# Binding Surfaces on Dynein Light Chain Roadblock-Type 2

The target was dynein light chain roadblock-type 2.

Target sequence: MEGIPIRTTFDNSTTVQYAGLLQQLTMKARSTVRDIDPRNDLTFLRIRSKKHEIMVAPENEYLLIVIQKPCE

Starting binder sequence, the first incumbent: SNPVLYFTIEVVSKNGDGSLRFEVYVDEDDDEYVRVVKPNPKGFTEEFAKQLQEIMKMKDPEEMLKKLKELFEKYGIKVVGMFMVRVKQ

This is the structural model for those sequences.
């Protein structure tokens, strides 16, 4: 399994690191949702820290990763 | 010691009853623990996800990026960085 960036504003090594880690987390989250209810599926993840919020949205063979300032 | 919320992970599912919020706390001794709660995703979360999924199905990357920026602005999302990766070969 690999993430190949289609579009990025980061350098290559940061993009690869983020993509790999977030893909693994996304796979686990999808499994958890489906284990609880097999008719359900993951739509997206939101990871919020003090400085940033990361949204990860899977669609087909792609993973959109958006890094934003926290909204709360 | 009182633990401080360090970060959260929200898992938003298609059926909102399956959505989960993981709150990760750290206390003063660097001990970590996780609390799992049910989020209450508002209609904006469900509608946002629908619009996002529709946009990601677009074939023209330039149009897709334009629509993504419009959607994020509509929901008050201030983007610092954005990238899309292909997860299957």
């Amino acid at each position: 399994m690999e993430g190949i960036p289609i579009r990025t504003t980061f350098d290559n090594s940061t993009t690869v690191q983020y993509a790999g880690l977030l893909q693994q987390l996304t796979m686990k989250a999808r499994s958890t949702v489906r284990d609880i209810d097999p008719r359900n599926d993951l739509t997206f993840l939101r990871i919020r820290s003090k400085k940033h919020e990361i949204m990860v949205a899977p669609e087909n063979e792609y993973l959109l990763i958006v890094i934003q300032k926290p909204c709360e | 010691s009182n633990p401080v919320l360090y970060f959260t992970i929200e898992v938003v599912s298609k059926n909102g009853d399956g959505s989960l919020r993981f709150e990760v706390y750290v206390d003063e001794d660097d001990d970590e623990y996780v609390r799992v709660v049910k989020p209450n995703p508002k209609g904006f979360t469900e509608e946002f996800a629908k619009q996002l999924q529709e946009i990601m199905k677009m074939k023209d990357p330039e149009e897709m990026l334009k629509k993504l920026k419009e959607l994020f602005e509509k929901y008050g999302i201030k983007v610092v960085g954005m990238f899309m990766v292909r997860v299957k070969q």

Every structure and every outcome below was computed, the effect of each replacement being judged from a structure prediction model's own scoring of the interface; nothing was measured.

## Strand 4 and the helices

Owing to the replacements Leu65 to Ile and Val85 to Glu, the complex was predicted to weaken. In the incumbent, Val85 in strand 4 lay against target Gly3, Ile4, Pro5, Ala19 and Leu63 and paired through its backbone with Leu63, while Leu65 in helix 2 touched target Arg7. The mutant could not be placed reliably, so its new contacts are unknown. Glu probably suited this largely nonpolar patch poorly because it is charged. The incumbent stayed.

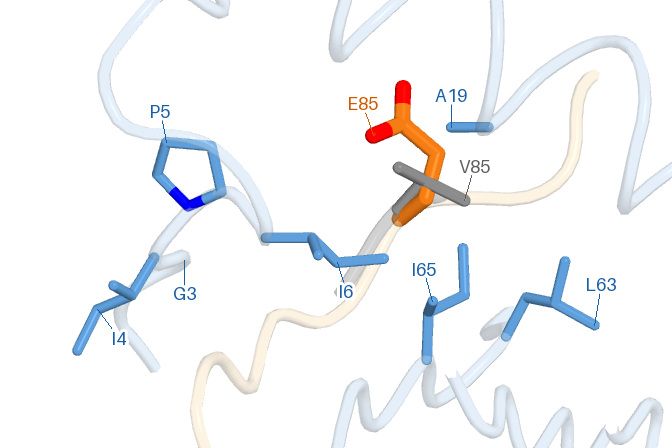
Close-up of Val85 to Glu, with the old side chain in gray, the new one in orange and target residues, including Ile4, Ala19 and Leu63, in blue. Dashes in these pictures mark polar contacts in a single prediction; the text counts only contacts that most of the models share.

When Leu52 to Ile and Met84 to Phe were introduced into the incumbent, predicted binding to the target was weakened. Leu52 in helix 1 had touched target Met55 and Ala57. Met84 in strand 4 had lain against Ile6, Tyr62 and Leu64 of the target, its backbone paired with Ile6 and Arg7. No dependable pose was obtained for the mutant, but Phe, bulkier and stiffer than Met, may have fitted badly there. The incumbent was kept.

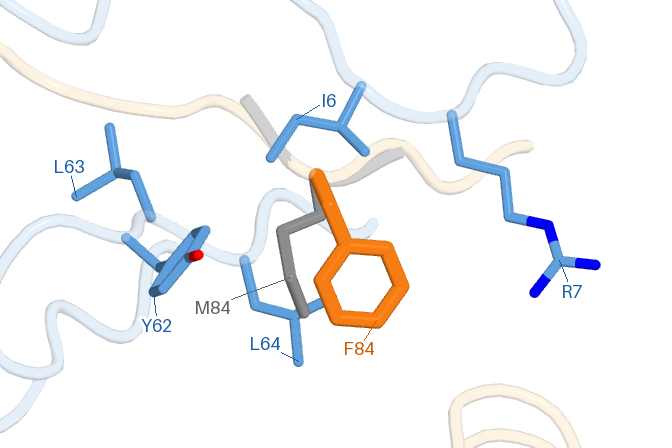
Close-up of Met84 to Phe beside target Ile6, Arg7, Tyr62 and Leu64.

With Val80 to Pro and Met82 to Phe, the overall complex was predicted to be more loosely bound. Val80 had paired by backbone with target Ile67 and touched Ile67 and Gln68; Met82, two residues along strand 4, had covered target Leu64 and Val66. The mutant's interface was not resolved with confidence. Pro lacks the backbone N–H that strand pairing commonly uses, which may have contributed. Neither replacement was carried forward.

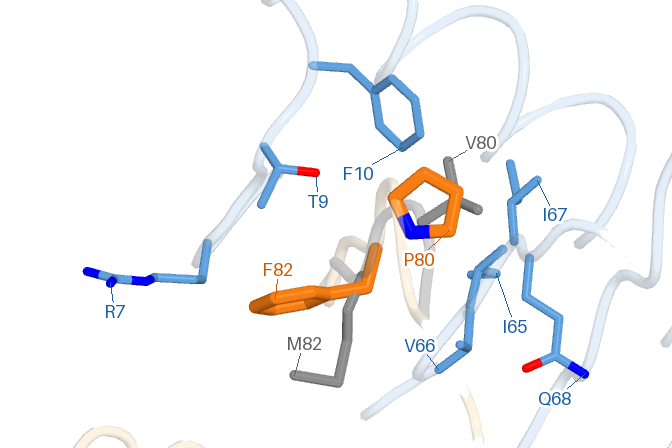
Close-up of Val80 to Pro and Met82 to Phe, with target residues including Val66, Ile67 and Gln68.

## Strand 1 and the loop after it

For the variant with Val11 to Tyr and Val79 to Ile, the predicted binding affinity declined sharply. Val11 in strand 1 had rested on target Ala29 and Leu45, and Val79, in the loop before strand 4, on target Val66. The model gave no trustworthy position for either new side chain. Tyr is much larger than Val and carries a polar hydroxyl, a likely poor match for Ala29 and Leu45. The incumbent remained.

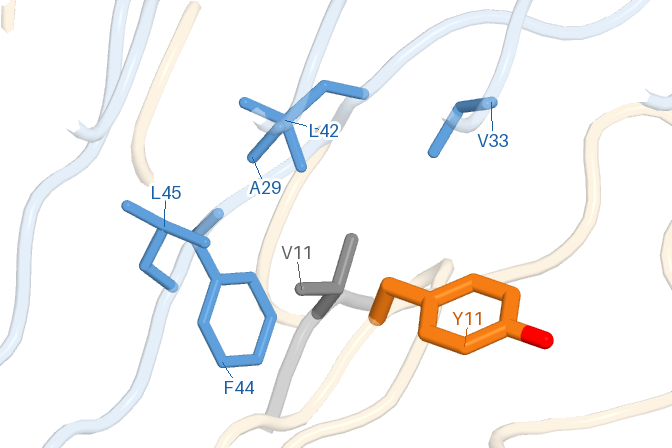
Close-up of Val11 to Tyr, the variant laid onto the earlier design's pose, near target Ala29, Val33, Leu42 and Leu45.

What Ile9 to Arg and Arg86 to Tyr did to binding was, by prediction, weaken it greatly. Ile9 in strand 1 had touched target Ile47. Arg86 in strand 4 had formed a salt bridge with target Glu61, touched Glu61 and Tyr62, and paired by backbone with Ile4. The new contacts could not be read with confidence, but uncharged Tyr could not have preserved that salt bridge. The incumbent was unchanged.

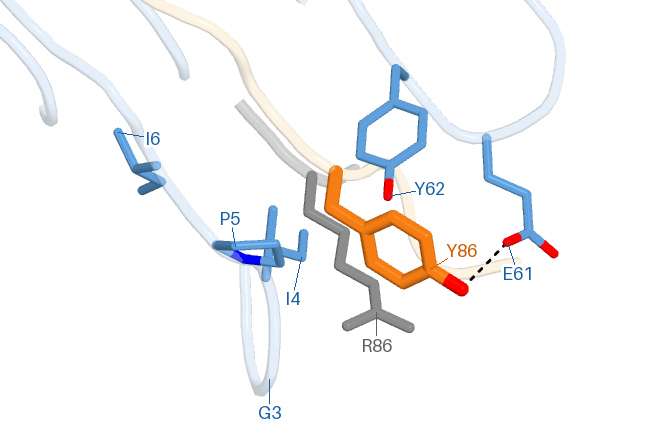
Close-up of Arg86 to Tyr near target Ile4, Glu61 and Tyr62.

Owing to Lys14 to Ser and Leu52 to Pro, the complex was predicted to weaken greatly. Lys14, in the loop after strand 1, had used its backbone to hydrogen-bond to target Asn40 and pair with Asp41; Leu52 had touched target Met55 and Ala57 from helix 1. The mutant's pose was too uncertain to interpret. Pro tends to disrupt helices, which offers one plausible reason. The incumbent stood.

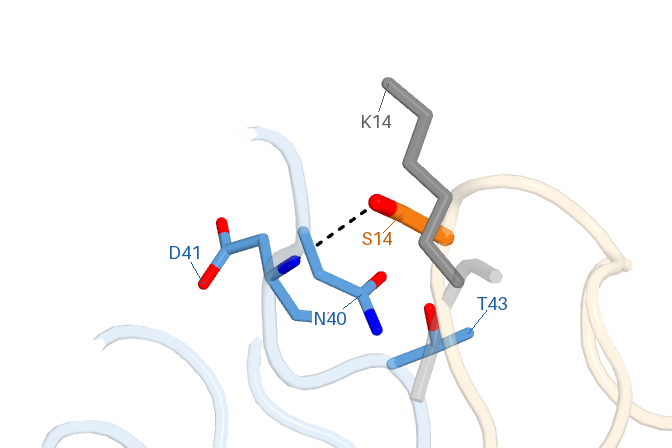
Close-up of Lys14 to Ser near target Asn40, Asp41 and Thr43.

## The middle and end of strand 4

When Phe83 to Ile and Val85 to Leu were introduced into the incumbent, predicted binding to the target was improved. Ile83 kept its predecessor's contacts with target Phe10, Thr15, Tyr18 and Ile65, and the backbone pairing with Ile65, losing only Thr8. Leu85 kept every contact of Val85. Elsewhere, binder Phe44 gained target Phe44 and Arg46, while binder Phe48 lost target Phe44. These small exchanges do not clearly explain the gain, nor which replacement mattered. This mutant became the incumbent.

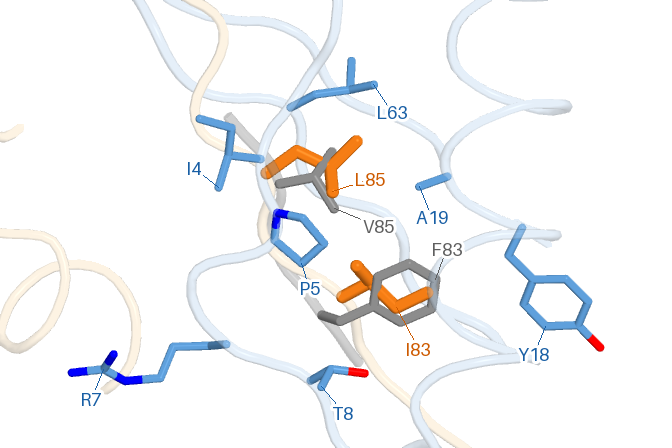
Close-up of Phe83 to Ile and Val85 to Leu, with target residues including Ile4, Tyr18, Ala19 and Leu63.

With Met84 to Leu and Val87 to Ile, the overall complex was predicted to be more tightly bound. Leu84 preserved Met84's contacts with target Ile6, Tyr62 and Leu64 and its backbone pairing with Ile6 and Arg7. Val87, near the strand's end, had met the target only by backbone pairing with Glu61; Ile87 kept that and also touched Glu61 and Leu63, perhaps because its side chain is larger. Both replacements were carried forward.

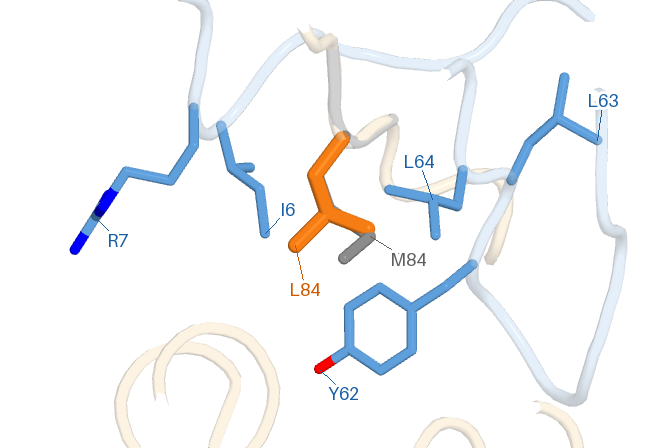
Close-up of Met84 to Leu beside target Ile6, Arg7, Tyr62 and Leu64.

## Strand 1, the helices and strand 4

For the variant with Leu5 to Phe and Val11 to Leu, the predicted binding affinity declined. Position 5 had no steady contact with the target before or after. Val11 had touched target Leu45; Leu11 instead touched Ala29, Thr32, Val33 and Leu42. Meanwhile binder Ile9 lost target Ile47, and Met56 lost Ala57. The larger side chain at 11 may have gained its contacts at its neighbours' expense. The incumbent was retained.

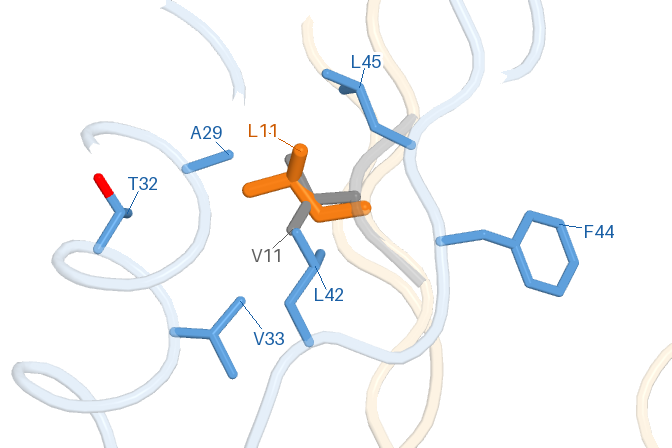
Close-up of Val11 to Leu among target Ala29, Thr32, Val33, Leu42 and Leu45.

What Lys57 to Thr, Met64 to Leu and Met82 to Leu did to binding was, by prediction, leave it about as it was. In helix 1, Lys57 had touched target Glu59, whereas Thr57 only grazed Asn60. Leu64 in helix 2 kept target Tyr62. Leu82 kept its backbone hydrogen bonding with Thr9 and its contact with Val66, but lost Leu64. The contacts do not show why these losses cost so little. The incumbent was not replaced.

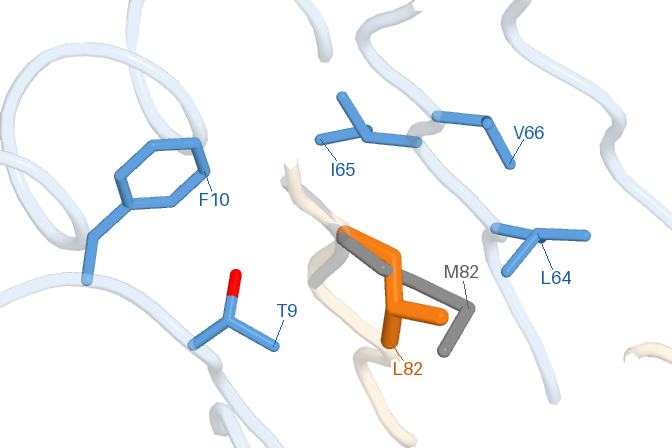
Close-up of Met82 to Leu near target Thr9, Leu64 and Val66.

Owing to Ile83 to Phe, Leu84 to Met and Leu85 to Val, the complex was predicted to weaken greatly. Phe83 lost target Phe10 and Tyr18 while gaining Ala19. Met84 paired by backbone with Ile4 instead of Ile6 and Arg7. Val85 kept Leu63 and gained Met1, but lost Gly3, Ile4, Pro5 and Ala19. The altered backbone pairing suggests that the strand no longer sat as before, though the three replacements cannot be separated. The incumbent stayed.

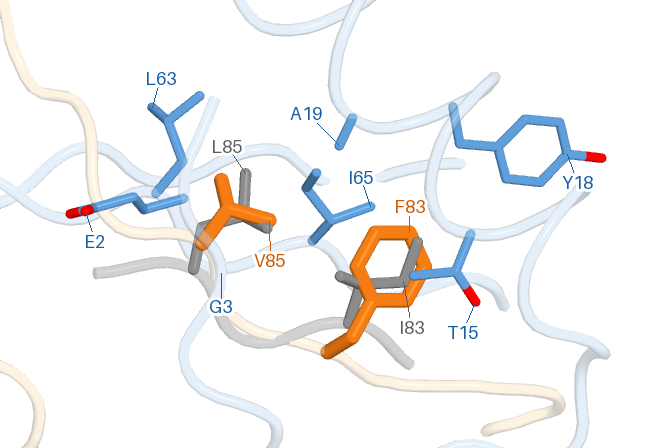
Close-up of Ile83 to Phe and Leu85 to Val, with target residues including Gly3, Tyr18, Ala19 and Leu63.

When Val12 to Tyr and Asn15 to Asp were introduced into the incumbent, predicted binding to the target was improved. Tyr12 in strand 1 kept its backbone pairing with target Thr43 and Phe44 and its contact with Phe44, and added Arg46. Asp15, in the following loop, kept a backbone hydrogen bond to target Asn40 but sat near like-charged Asp37. Tyr's aromatic ring plausibly suits Phe44; Asp15 has no such evident advantage. This mutant became the incumbent.

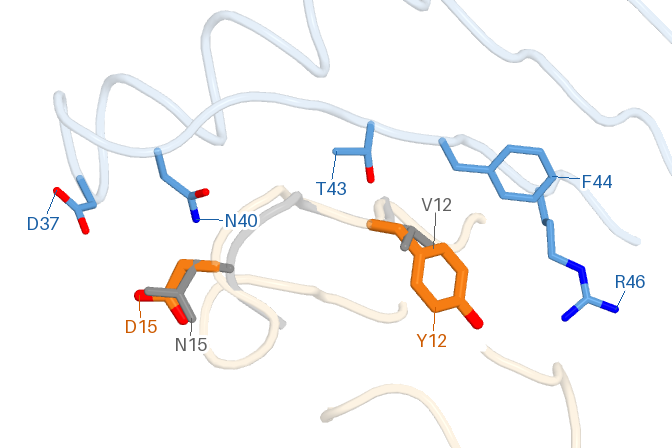
Close-up of Val12 to Tyr and Asn15 to Asp near target Asp37, Asn40, Phe44 and Arg46.

With Ala49 to Ile, Ile77 to Val and Met82 to Gln, the overall complex was predicted to be more tightly bound. Ala49 in helix 1 had made no steady target contact; Ile49, with its larger nonpolar side chain, reached Phe44, a likely benefit. Val77 kept target Gln68 but lost Met55. Gln82 kept its backbone hydrogen bonding with Thr9 and exchanged Leu64 for Val66. Binder Arg86 also regained its salt bridge with target Glu61. All three replacements were carried forward.

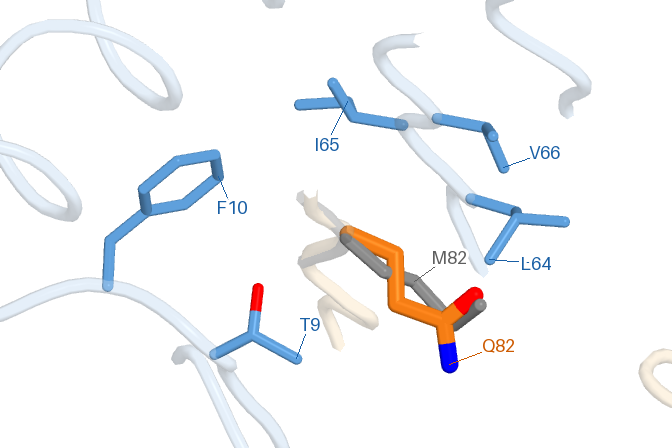
Close-up of Met82 to Gln near target Thr9, Leu64 and Val66.

For the variant with Leu5 to Phe and Lys88 to Asn, the predicted binding affinity declined. Phe5 only brushed target Lys50. Lys88, after strand 4, had lightly touched Met1, Glu2 and Ile4; Asn88 kept just a slight touch on Glu2, without the positive charge that may have favoured that acidic residue. Binder Glu10 gained a salt bridge with Arg48, but Arg86 lost its own with Glu61. The incumbent remained.

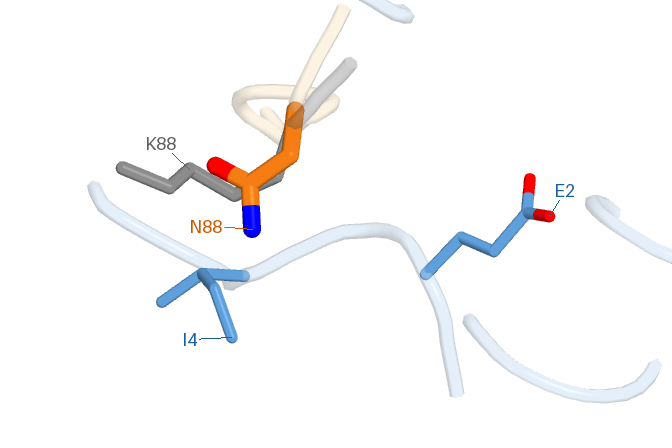
Close-up of Lys88 to Asn near target Glu2 and Ile4.

What Pro61 to Val and Val80 to Ile did to binding was, by prediction, leave it about as it was. Val61 in helix 2 kept target Ile6 and added Arg7 and Tyr62. Ile80 kept Val80's backbone pairing with Ile67 and its contacts with Ile67, Gln68 and Lys69. The added contacts at 61 brought no clear predicted gain, and the contacts do not say why. The incumbent was kept.

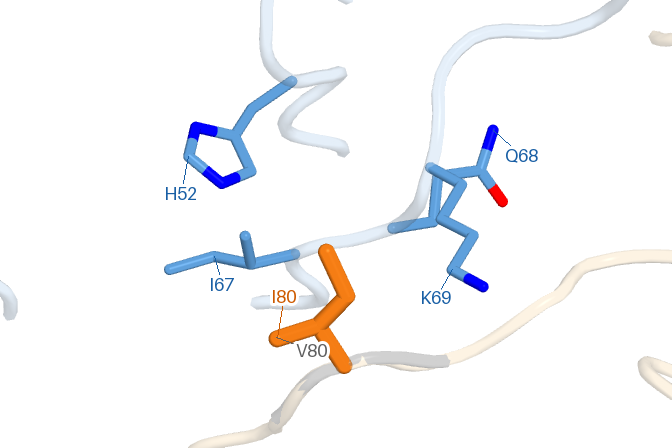
Close-up of Val80 to Ile near target His52, Ile67, Gln68 and Lys69.

Owing to Tyr12 to Arg, Gln53 to Met and Ile83 to Val, the complex was predicted to weaken greatly. Tyr12 had touched target Phe44, Gln53 had touched Thr43 from helix 1, and Ile83 had lain against Phe10, Thr15, Tyr18 and Ile65. The mutant had no clear pose. Arg12 would have put a charge in place of an aromatic ring beside Phe44, one possible reason among three replacements. The incumbent stood.

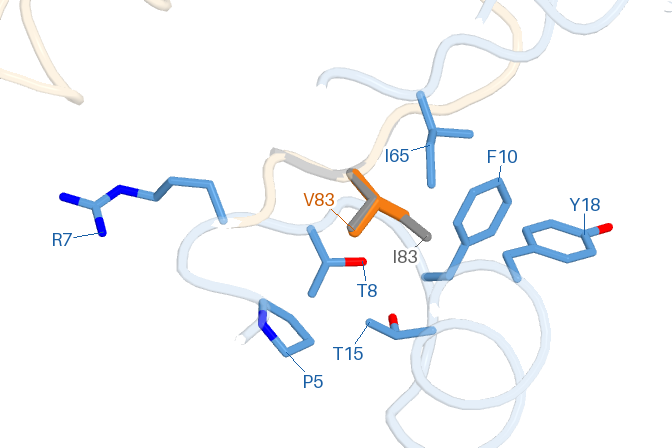
Close-up of Ile83 to Val among target Phe10, Thr15, Tyr18 and Ile65.

## The final complex

The overall best was the mutant that introduced Ile49, Val77 and Gln82, on top of the earlier Tyr12, Asp15, Ile83, Leu84, Leu85 and Ile87. It was predicted to bind far better than the starting design.

Final binder sequence: SNPVLYFTIEVYSKDGDGSLRFEVYVDEDDDEYVRVVKPNPKGFTEEFIKQLQEIMKMKDPEEMLKKLKELFEKYGVKVVGQILLRIKQ

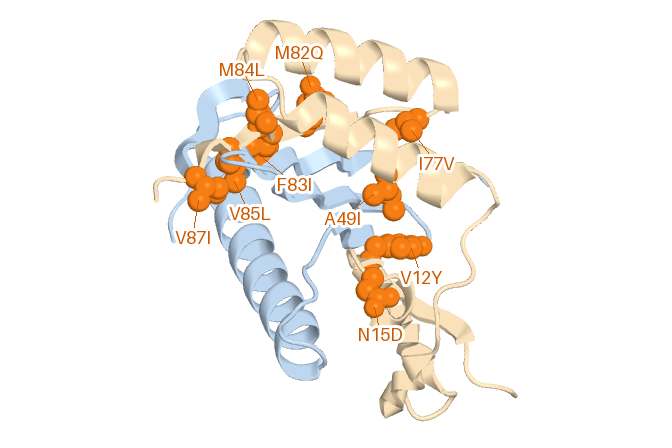
The whole final complex, with the target in pale blue, the binder in pale orange and the side chains that differ from the start as orange spheres.

## What this target wants from a binder

The predictions favored a binder whose strand 4 pairs by backbone with the target and presents nonpolar side chains of moderate size: Ile83 towards Phe10, Thr15, Tyr18 and Ile65; Leu84 towards Ile6, Tyr62 and Leu64; Leu85 towards Ile4, Pro5, Ala19 and Leu63; and Ile87 towards Leu63. Phe at 84 and Glu at 85 each appeared in weaker mutants and are best avoided. Position 82 was more tolerant, accepting Met, Leu or Gln, and position 80 accepted Val or Ile, whereas Pro at 80 and Phe at 82 fell together.

In strand 1, the predictions favored a small Val at 11, since both Tyr and Leu accompanied losses, and an aromatic Tyr at 12 against Phe44, where Arg accompanied a large loss. Ile at 49 appeared to help cover Phe44. At 86, Arg matches acidic Glu61. Leu52 is best left alone, as Ile and Pro there both came with losses. Most replacements were tried in company, so these preferences remain provisional.